Reshaping an antibody against an HNH nuclease domain protein

The target is an HNH nuclease domain-containing protein from Bacillota: MFDYYHRKWKKKQKHILRLDKYKDRVAAMYGRTEEATTVHHIYPAEEYPEYAWCDWNLISVSQGSHNKLENRKTGELTVLGRQLMDITIPGRDWRNKA

The starting antibody Fv, numbered sequentially along each chain, is: VH: QVQLVQSGAEVKKPGASVKVSCKASGYTFTDYAYSWVRQAPGQGLEWMGVIGTAGNTYYAQKLQGRVTMTTDTSTSTAYMELRSLRSDDTAVYYCARGKGLTMDVWGQGTTVTVSS VL: DIQMTQSPSSLSASVGDRVTITCRASEDIYTALSWYQQKPGKAPKLLIYAADRLQTGVPSRFSGSGSGTDFTLTISSLQPEDFATYYCQQHAYGTTFGQGTKLEIK

All structures and binding changes here are computed predictions, and none is confirmed by measurement.

1. Can a variant with heavy Tyr58 to Phe, light Ala32 to Tyr, light Arg53 to Trp and light Tyr93 to Gln out-bind the starting design, our first template? No, it is predicted to fall short. Heavy Tyr58 rests against target Ile89, Gly91 and Arg92, and Phe keeps its ring but drops its hydroxyl. Light 32 and 53 acquire large rings near target Glu50 and Pro49. The variant cannot be placed reliably on the target, and no single swap can be blamed.

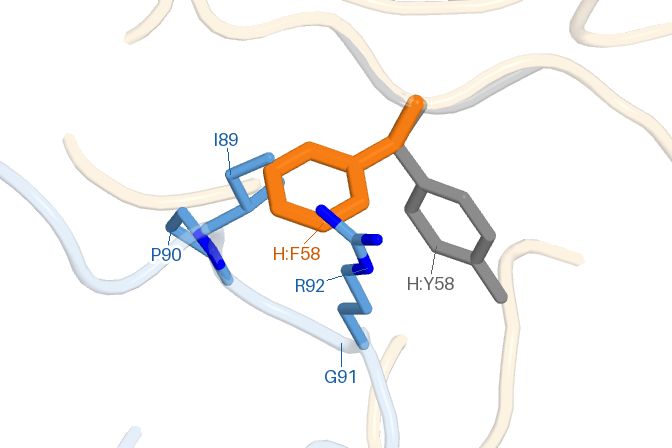
Heavy Tyr58 to Phe, overlaid on the template's pose, with the old side chain gray, the new one orange and target Ile89, Pro90, Gly91 and Arg92 blue. Each close-up shows one of several predicted models, with close polar atoms joined by dashes; only those that persist from model to model count as bonds in the text.

2. Briefly, what does light Ala50 to Tyr do to predicted binding? It impairs it severely. In the template, this CDR-L2 alanine sits against target Pro49 and Glu50. The variant yields no dependable structure, but a likely explanation is that a space suited to a methyl group cannot take a phenol ring.

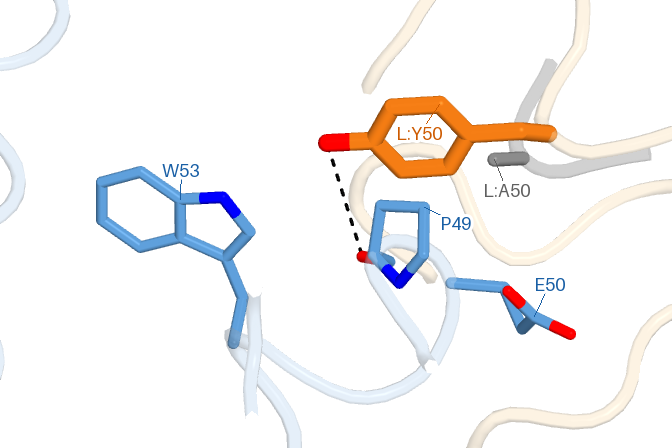
Light Ala50 to Tyr, beside target Pro49, Glu50 and Trp53.

3. Is combining heavy Tyr58 to Trp, heavy Leu101 to Trp, light Ala32 to Asn and light Ala50 to Lys a gain, a loss or neutral? A large predicted loss. Heavy Leu101 normally leans on target Pro90 while its backbone hydrogen-bonds to target Tyr51, and both light alanines lie by target Glu50. Every swap adds bulk, so crowding is plausible, although the new contacts are uncertain.

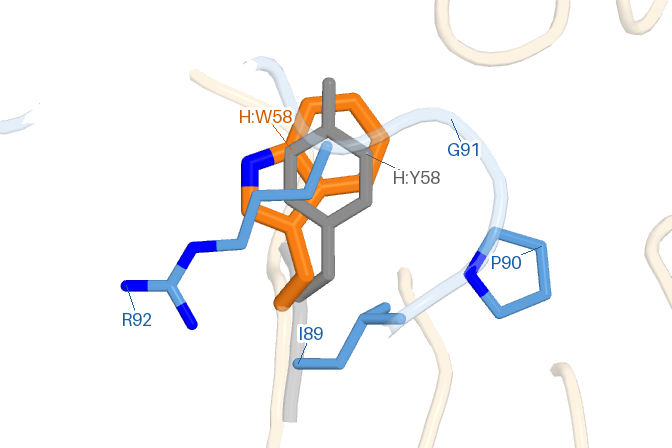
Heavy Tyr58 to Trp, overlaid on the template's pose near target Ile89, Pro90, Gly91 and Arg92.

4. Does the light Tyr93 to Trp variant bind more tightly than the template? No, its predicted binding is weaker. This CDR-L3 tyrosine only grazes target Asp55 and Gly91, so there is little direct contact to lose. With no trustworthy placement for the tryptophan variant, the contacts leave the decline unexplained.

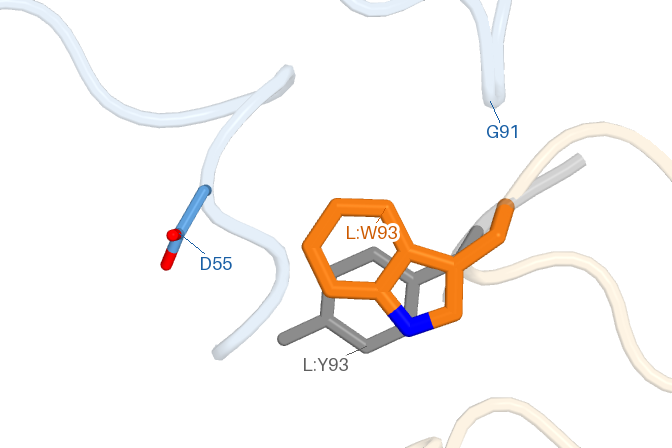
Light Tyr93 to Trp, near target Asp55 and Gly91.

5. Is a variant with heavy Thr57 to Ile, heavy Lys99 to Arg, light Arg53 to Glu and light Gly94 to Arg worse at binding than the template? Yes, it is predicted to be far worse. In the template, heavy Lys99 forms a salt bridge with target Glu47, and light Gly94 shares a backbone hydrogen bond with target Gly91. Replacing glycine may strain that loop, and light Glu53 may be repelled by target Glu50, but the variant's position is too uncertain to check either idea.

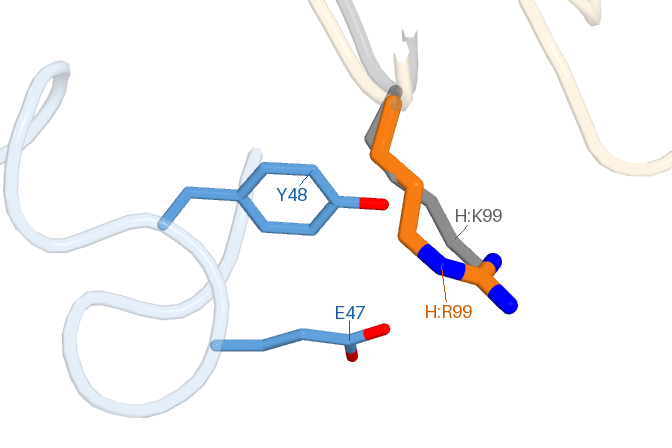
Heavy Lys99 to Arg, overlaid on the template's pose beside target Glu47 and Tyr48.

6. Are heavy Ala54 to Tyr, light Ala50 to Asn, light Tyr93 to Asn and light Gly94 to Tyr together expected to make binding worse? Yes, much worse. Three small contact residues grow at once: heavy Ala54 against target Asp86, light Ala50 against target Pro49 and Glu50, and light Gly94 at target Gly91. Their small size may permit a close approach, though no reliable model of the variant shows this.

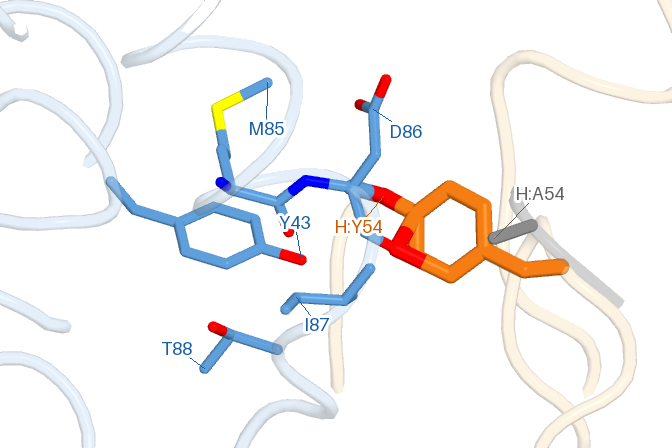
Heavy Ala54 to Tyr, near target Tyr43 and Met85 through Thr88.

7. Can a variant with light Tyr49 to His, light Asp52 to Ser, light His91 to Pro and light Tyr93 to Gln out-bind the template? Yes, it is predicted to, and it becomes the template. Light His91 lies against target Glu50 and Tyr51, whereas Pro keeps only the Tyr51 contact. Light Ala32 now settles onto target Glu50, and light Tyr30 loses its hydrogen bond to target Lys12. The other swapped residues touch the target lightly or not at all. Proline may steady CDR-L3, and removing light Asp52 may suit an acidic patch, but the credit belongs to the group.

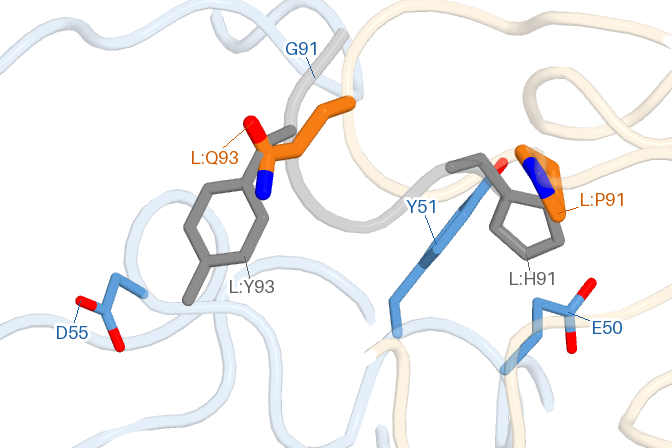
Light His91 to Pro and light Tyr93 to Gln, with target Glu50, Tyr51, Asp55 and Gly91.

8. In short, how does heavy Thr102 to Phe affect computed binding? It impairs it greatly. This CDR-H3 threonine just brushes target Glu50 and Tyr51, and the variant has no well-defined position on the target. A faint contact need not mean spare room: the ring may crowd the target or disturb its own loop.

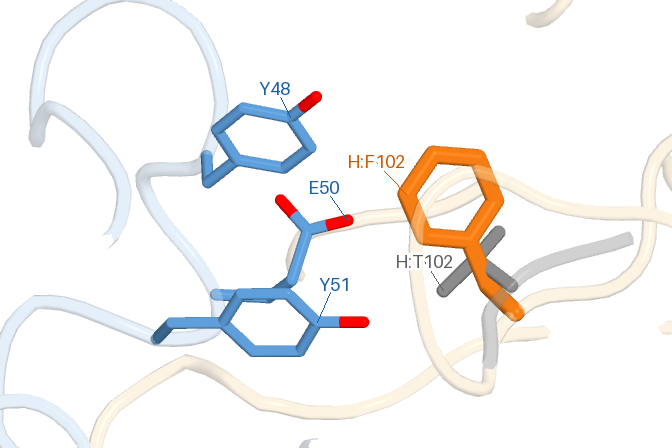
Heavy Thr102 to Phe, near target Tyr48, Glu50 and Tyr51.

9. Does heavy Ala33 to Phe count as a gain, a loss or neutral? A large predicted gain, making this the new template. The CDR-H1 alanine has no lasting target contact, while Phe reaches target Asp86, Thr88 and Ile89, probably filling an empty space. Heavy Val50 also meets target Ile89, and light Tyr30 gains target Glu50 while leaving target Lys8. At target Tyr51, light Pro91 trades its packing for a backbone hydrogen bond, and heavy Leu101 loses its own bond there.

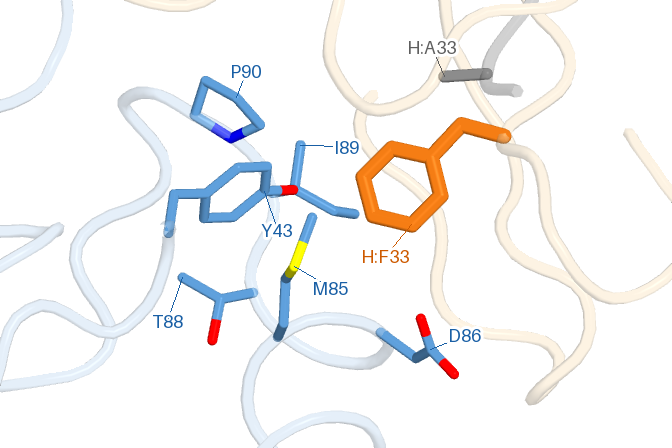
Heavy Ala33 to Phe, with target Tyr43, Asp86, Thr88, Ile89 and Pro90.

10. Does the light Thr95 to Ser variant hold the target more tightly than the template? Yes, it is predicted to bind more tightly, and the swap joins the template. Neither residue makes steady contact with the target, so contacts do not explain the gain. Removing a methyl group might help CDR-L3 settle, but that is conjecture.

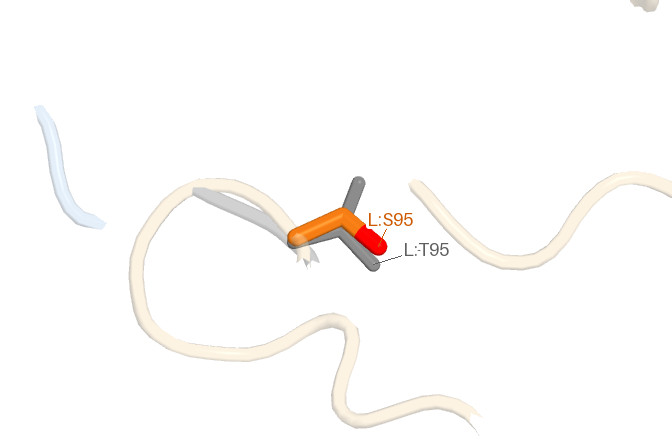
Light Thr95 to Ser, with no target residue near enough to be drawn.

11. Is a variant with heavy Thr57 to Met, light Thr31 to Trp, light Arg53 to Tyr and light Gln93 to Met a poorer binder than the template? Yes, far poorer in the prediction. The backbone of heavy Thr57 hydrogen-bonds to target Arg92, while light Thr31 and Arg53 lie by target Pro49. Bulky, less polar replacements may fit these charged surroundings badly, but the variant has no credible placement and the effects cannot be separated.

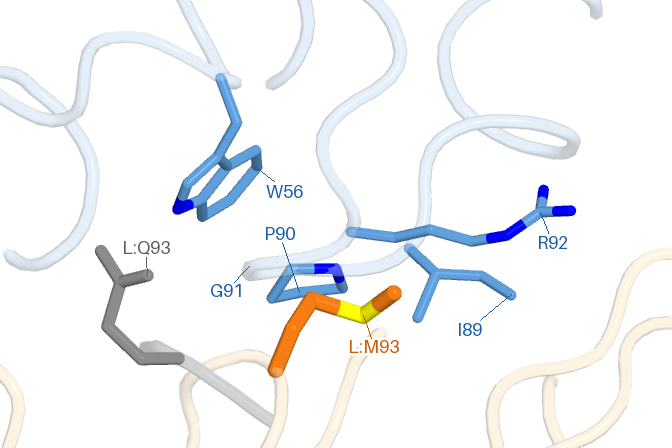
Light Gln93 to Met, overlaid on the template's pose near target Trp56 and Ile89 through Arg92.

12. Is the heavy Gly100 to Ser variant expected to bind worse? No, about equally, and the template is unchanged. Glycine only skims target Tyr43, Tyr51 and Pro90, whereas serine presses against Tyr51 and hydrogen-bonds to it. Heavy Thr53 also bonds to target Asp86, and heavy Ala54 meets target Ile87. However, heavy Phe33 loses its packing against target Asp86, Thr88 and Ile89, so the gains and losses may cancel.

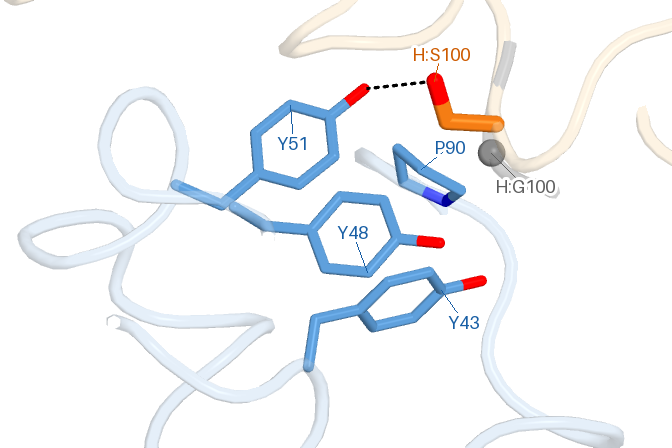
Heavy Gly100 to Ser, among target Tyr43, Tyr48, Tyr51 and Pro90.

13. Can the light Pro91 to Ile variant out-bind the template? No, it is predicted to fall far short. Isoleucine lies against target Glu50 and Tyr51 but lacks proline's backbone hydrogen bond to Tyr51. Heavy Phe33 slips from target Asp86 and Thr88, and heavy Val50 from target Ile89. New hydrogen bonds from light Tyr30 and Gly94 apparently do not compensate. Proline's value may therefore lie in shaping the loop more than in being nonpolar.

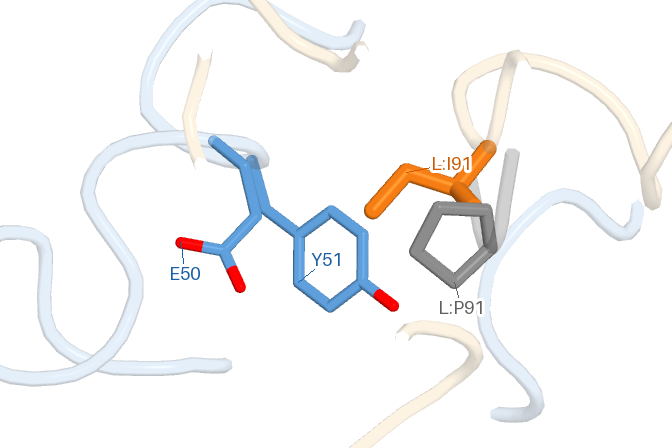
Light Pro91 to Ile, beside target Glu50 and Tyr51.

14. Briefly, what does heavy Phe33 to Leu do to modelled binding? It has essentially no effect, and the template keeps Phe. Leucine gives up the packing against target Asp86, Thr88 and Ile89 and merely grazes target Tyr43 and Pro90. The contacts do not account for the tie, which suggests that a sizeable nonpolar side chain can serve here without being aromatic.

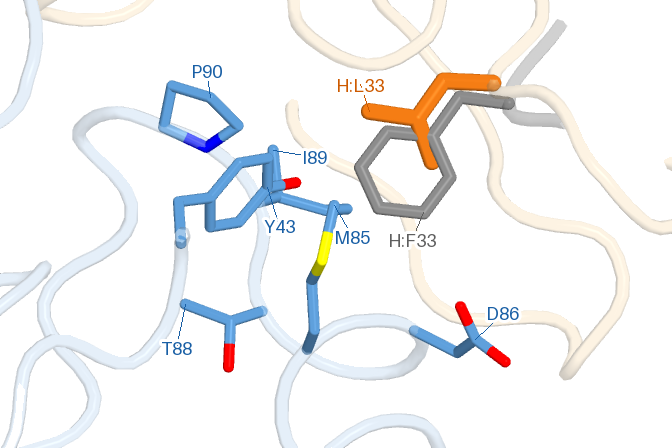
Heavy Phe33 to Leu, with target Tyr43, Asp86, Thr88, Ile89 and Pro90.

15. Would you call light Ala32 to Asp a gain, a loss or neutral? It is a large predicted loss. In the template, this CDR-L1 alanine is tucked against target Glu50. Aspartate would add bulk and put one negative charge beside another, a likely cause even though the variant's own contacts cannot be established.

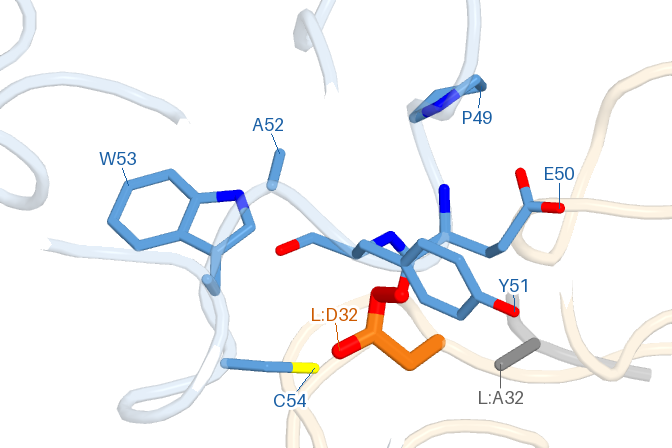
Light Ala32 to Asp, alongside target Pro49 through Cys54.

16. Does a variant with heavy Phe33 to Asp, heavy Gly52 to Arg, light His49 to Tyr and light Gln93 to Ser bind more tightly than the template? No, computed binding is weaker. Unlike the glycine, heavy Arg52 reaches the target, hydrogen-bonding to its Tyr43 and the backbone of its Met85, Asp86 and Thr88. The antibody shifts, and CDR-H3 gains bonds to target Glu50 and Tyr51. Yet the heavy Phe33 packing disappears, heavy Val50 leaves target Ile89, and heavy Asn56 and Thr57 lose their bonds to target Ile87 and Arg92. The new bonds seem not to repay these losses.

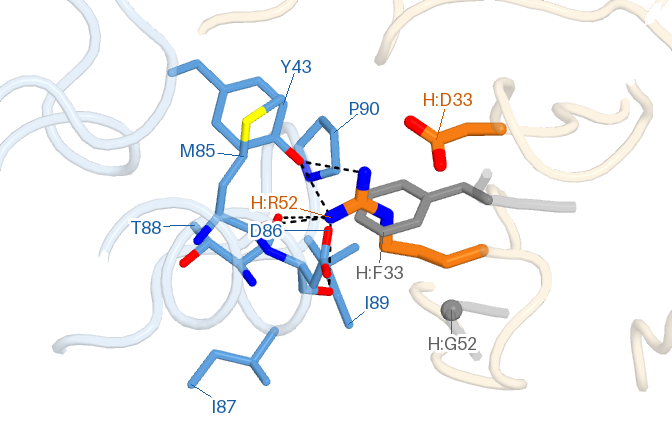
Heavy Gly52 to Arg and heavy Phe33 to Asp, with target Tyr43 and Met85 through Pro90.

17. Is the heavy Tyr58 to Leu variant worse at binding than the template? Yes, it is predicted to be worse. Tyrosine spans target Ile89, Gly91 and Arg92, while leucine retains only Ile89. Light Tyr30 also loses contact with target Pro49. A broad, flat side chain probably covers this target loop better than a shorter, branched one.

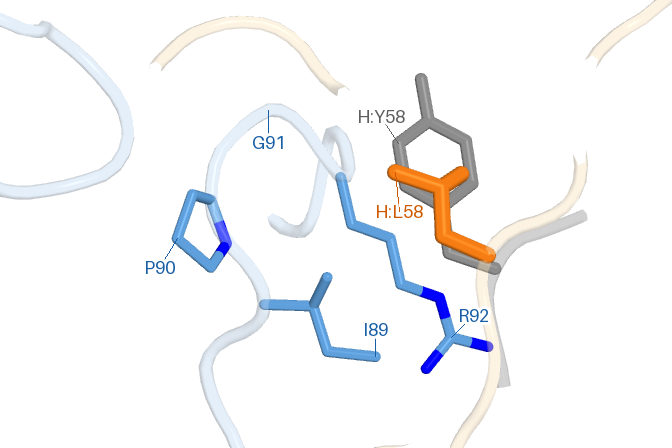
Heavy Tyr58 to Leu, beside target Ile89, Pro90, Gly91 and Arg92.

18. Is a variant with heavy Phe33 to Asp, light Thr31 to Ile, light His49 to Tyr and light Gln93 to Asn expected to bind worse? Yes, far worse. Light Ile31 gains packing against target Pro49, but heavy Asp33 only brushes target Tyr43, and heavy Val50 again leaves target Ile89. Exchanging a nonpolar group for an acid near target Asp86 is a plausible cause, though that swap is never tested alone.

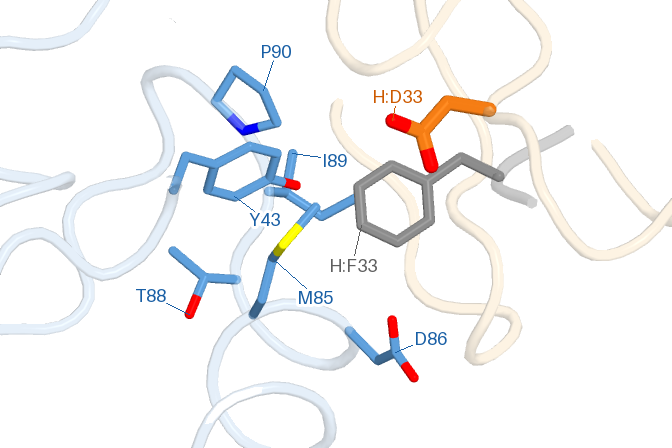
Heavy Phe33 to Asp, with target Tyr43, Asp86, Thr88, Ile89 and Pro90.

The best design overall is the template from trial 10, predicted to bind far better than the start and modelled with a confident interface. It carries heavy Ala33 to Phe and the light-chain swaps Tyr49 to His, Asp52 to Ser, His91 to Pro, Tyr93 to Gln and Thr95 to Ser.

Its sequence is: VH: QVQLVQSGAEVKKPGASVKVSCKASGYTFTDYFYSWVRQAPGQGLEWMGVIGTAGNTYYAQKLQGRVTMTTDTSTSTAYMELRSLRSDDTAVYYCARGKGLTMDVWGQGTTVTVSS VL: DIQMTQSPSSLSASVGDRVTITCRASEDIYTALSWYQQKPGKAPKLLIHAASRLQTGVPSRFSGSGSGTDFTLTISSLQPEDFATYYCQQPAQGSTFGQGTKLEIK

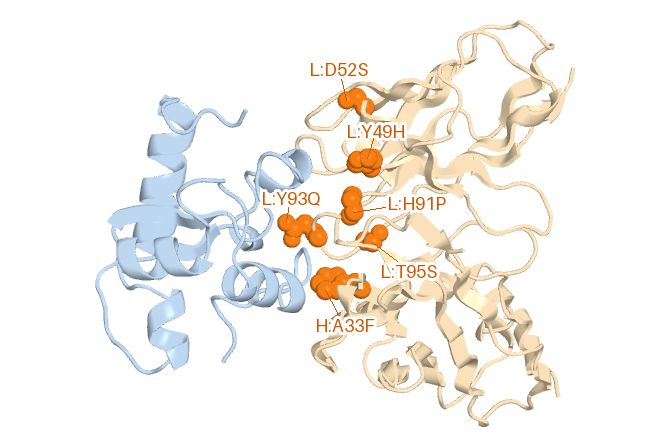
The final complex, with the target pale blue, the binder pale orange and the side chains that differ from the start as orange spheres.

The predictions favor a binder that covers two stretches of this target. Along the target's Asp86 to Arg92, they favor a sizeable nonpolar residue at heavy 33, either Phe or Leu, and tyrosine at heavy 58. Heavy Val50 and Asn56 lie against target Ile89, and heavy Leu101 against target Pro90. Hydrogen bonds from heavy Asn56 and the backbones of heavy Thr57, light Ala92 and light Gly94 complete this side.

Along the target's Tyr48 to Trp56, they favor keeping small, uncharged alanines at light 32 and 50, facing target Glu50, and proline at light 91, with its backbone bonded to target Tyr51. Heavy Lys99, light Tyr30 and light Arg53 supply the surrounding packing. Serine is preferred to threonine at light 95, without steady contact.

The predictions discourage aromatic bulk at light 50 and heavy 102, tryptophan at light 93, isoleucine at light 91, and an acid at light 32 or, less certainly, heavy 33. Extra hydrogen bonds bring no predicted benefit in the trials where they come at the cost of the packing around heavy 33.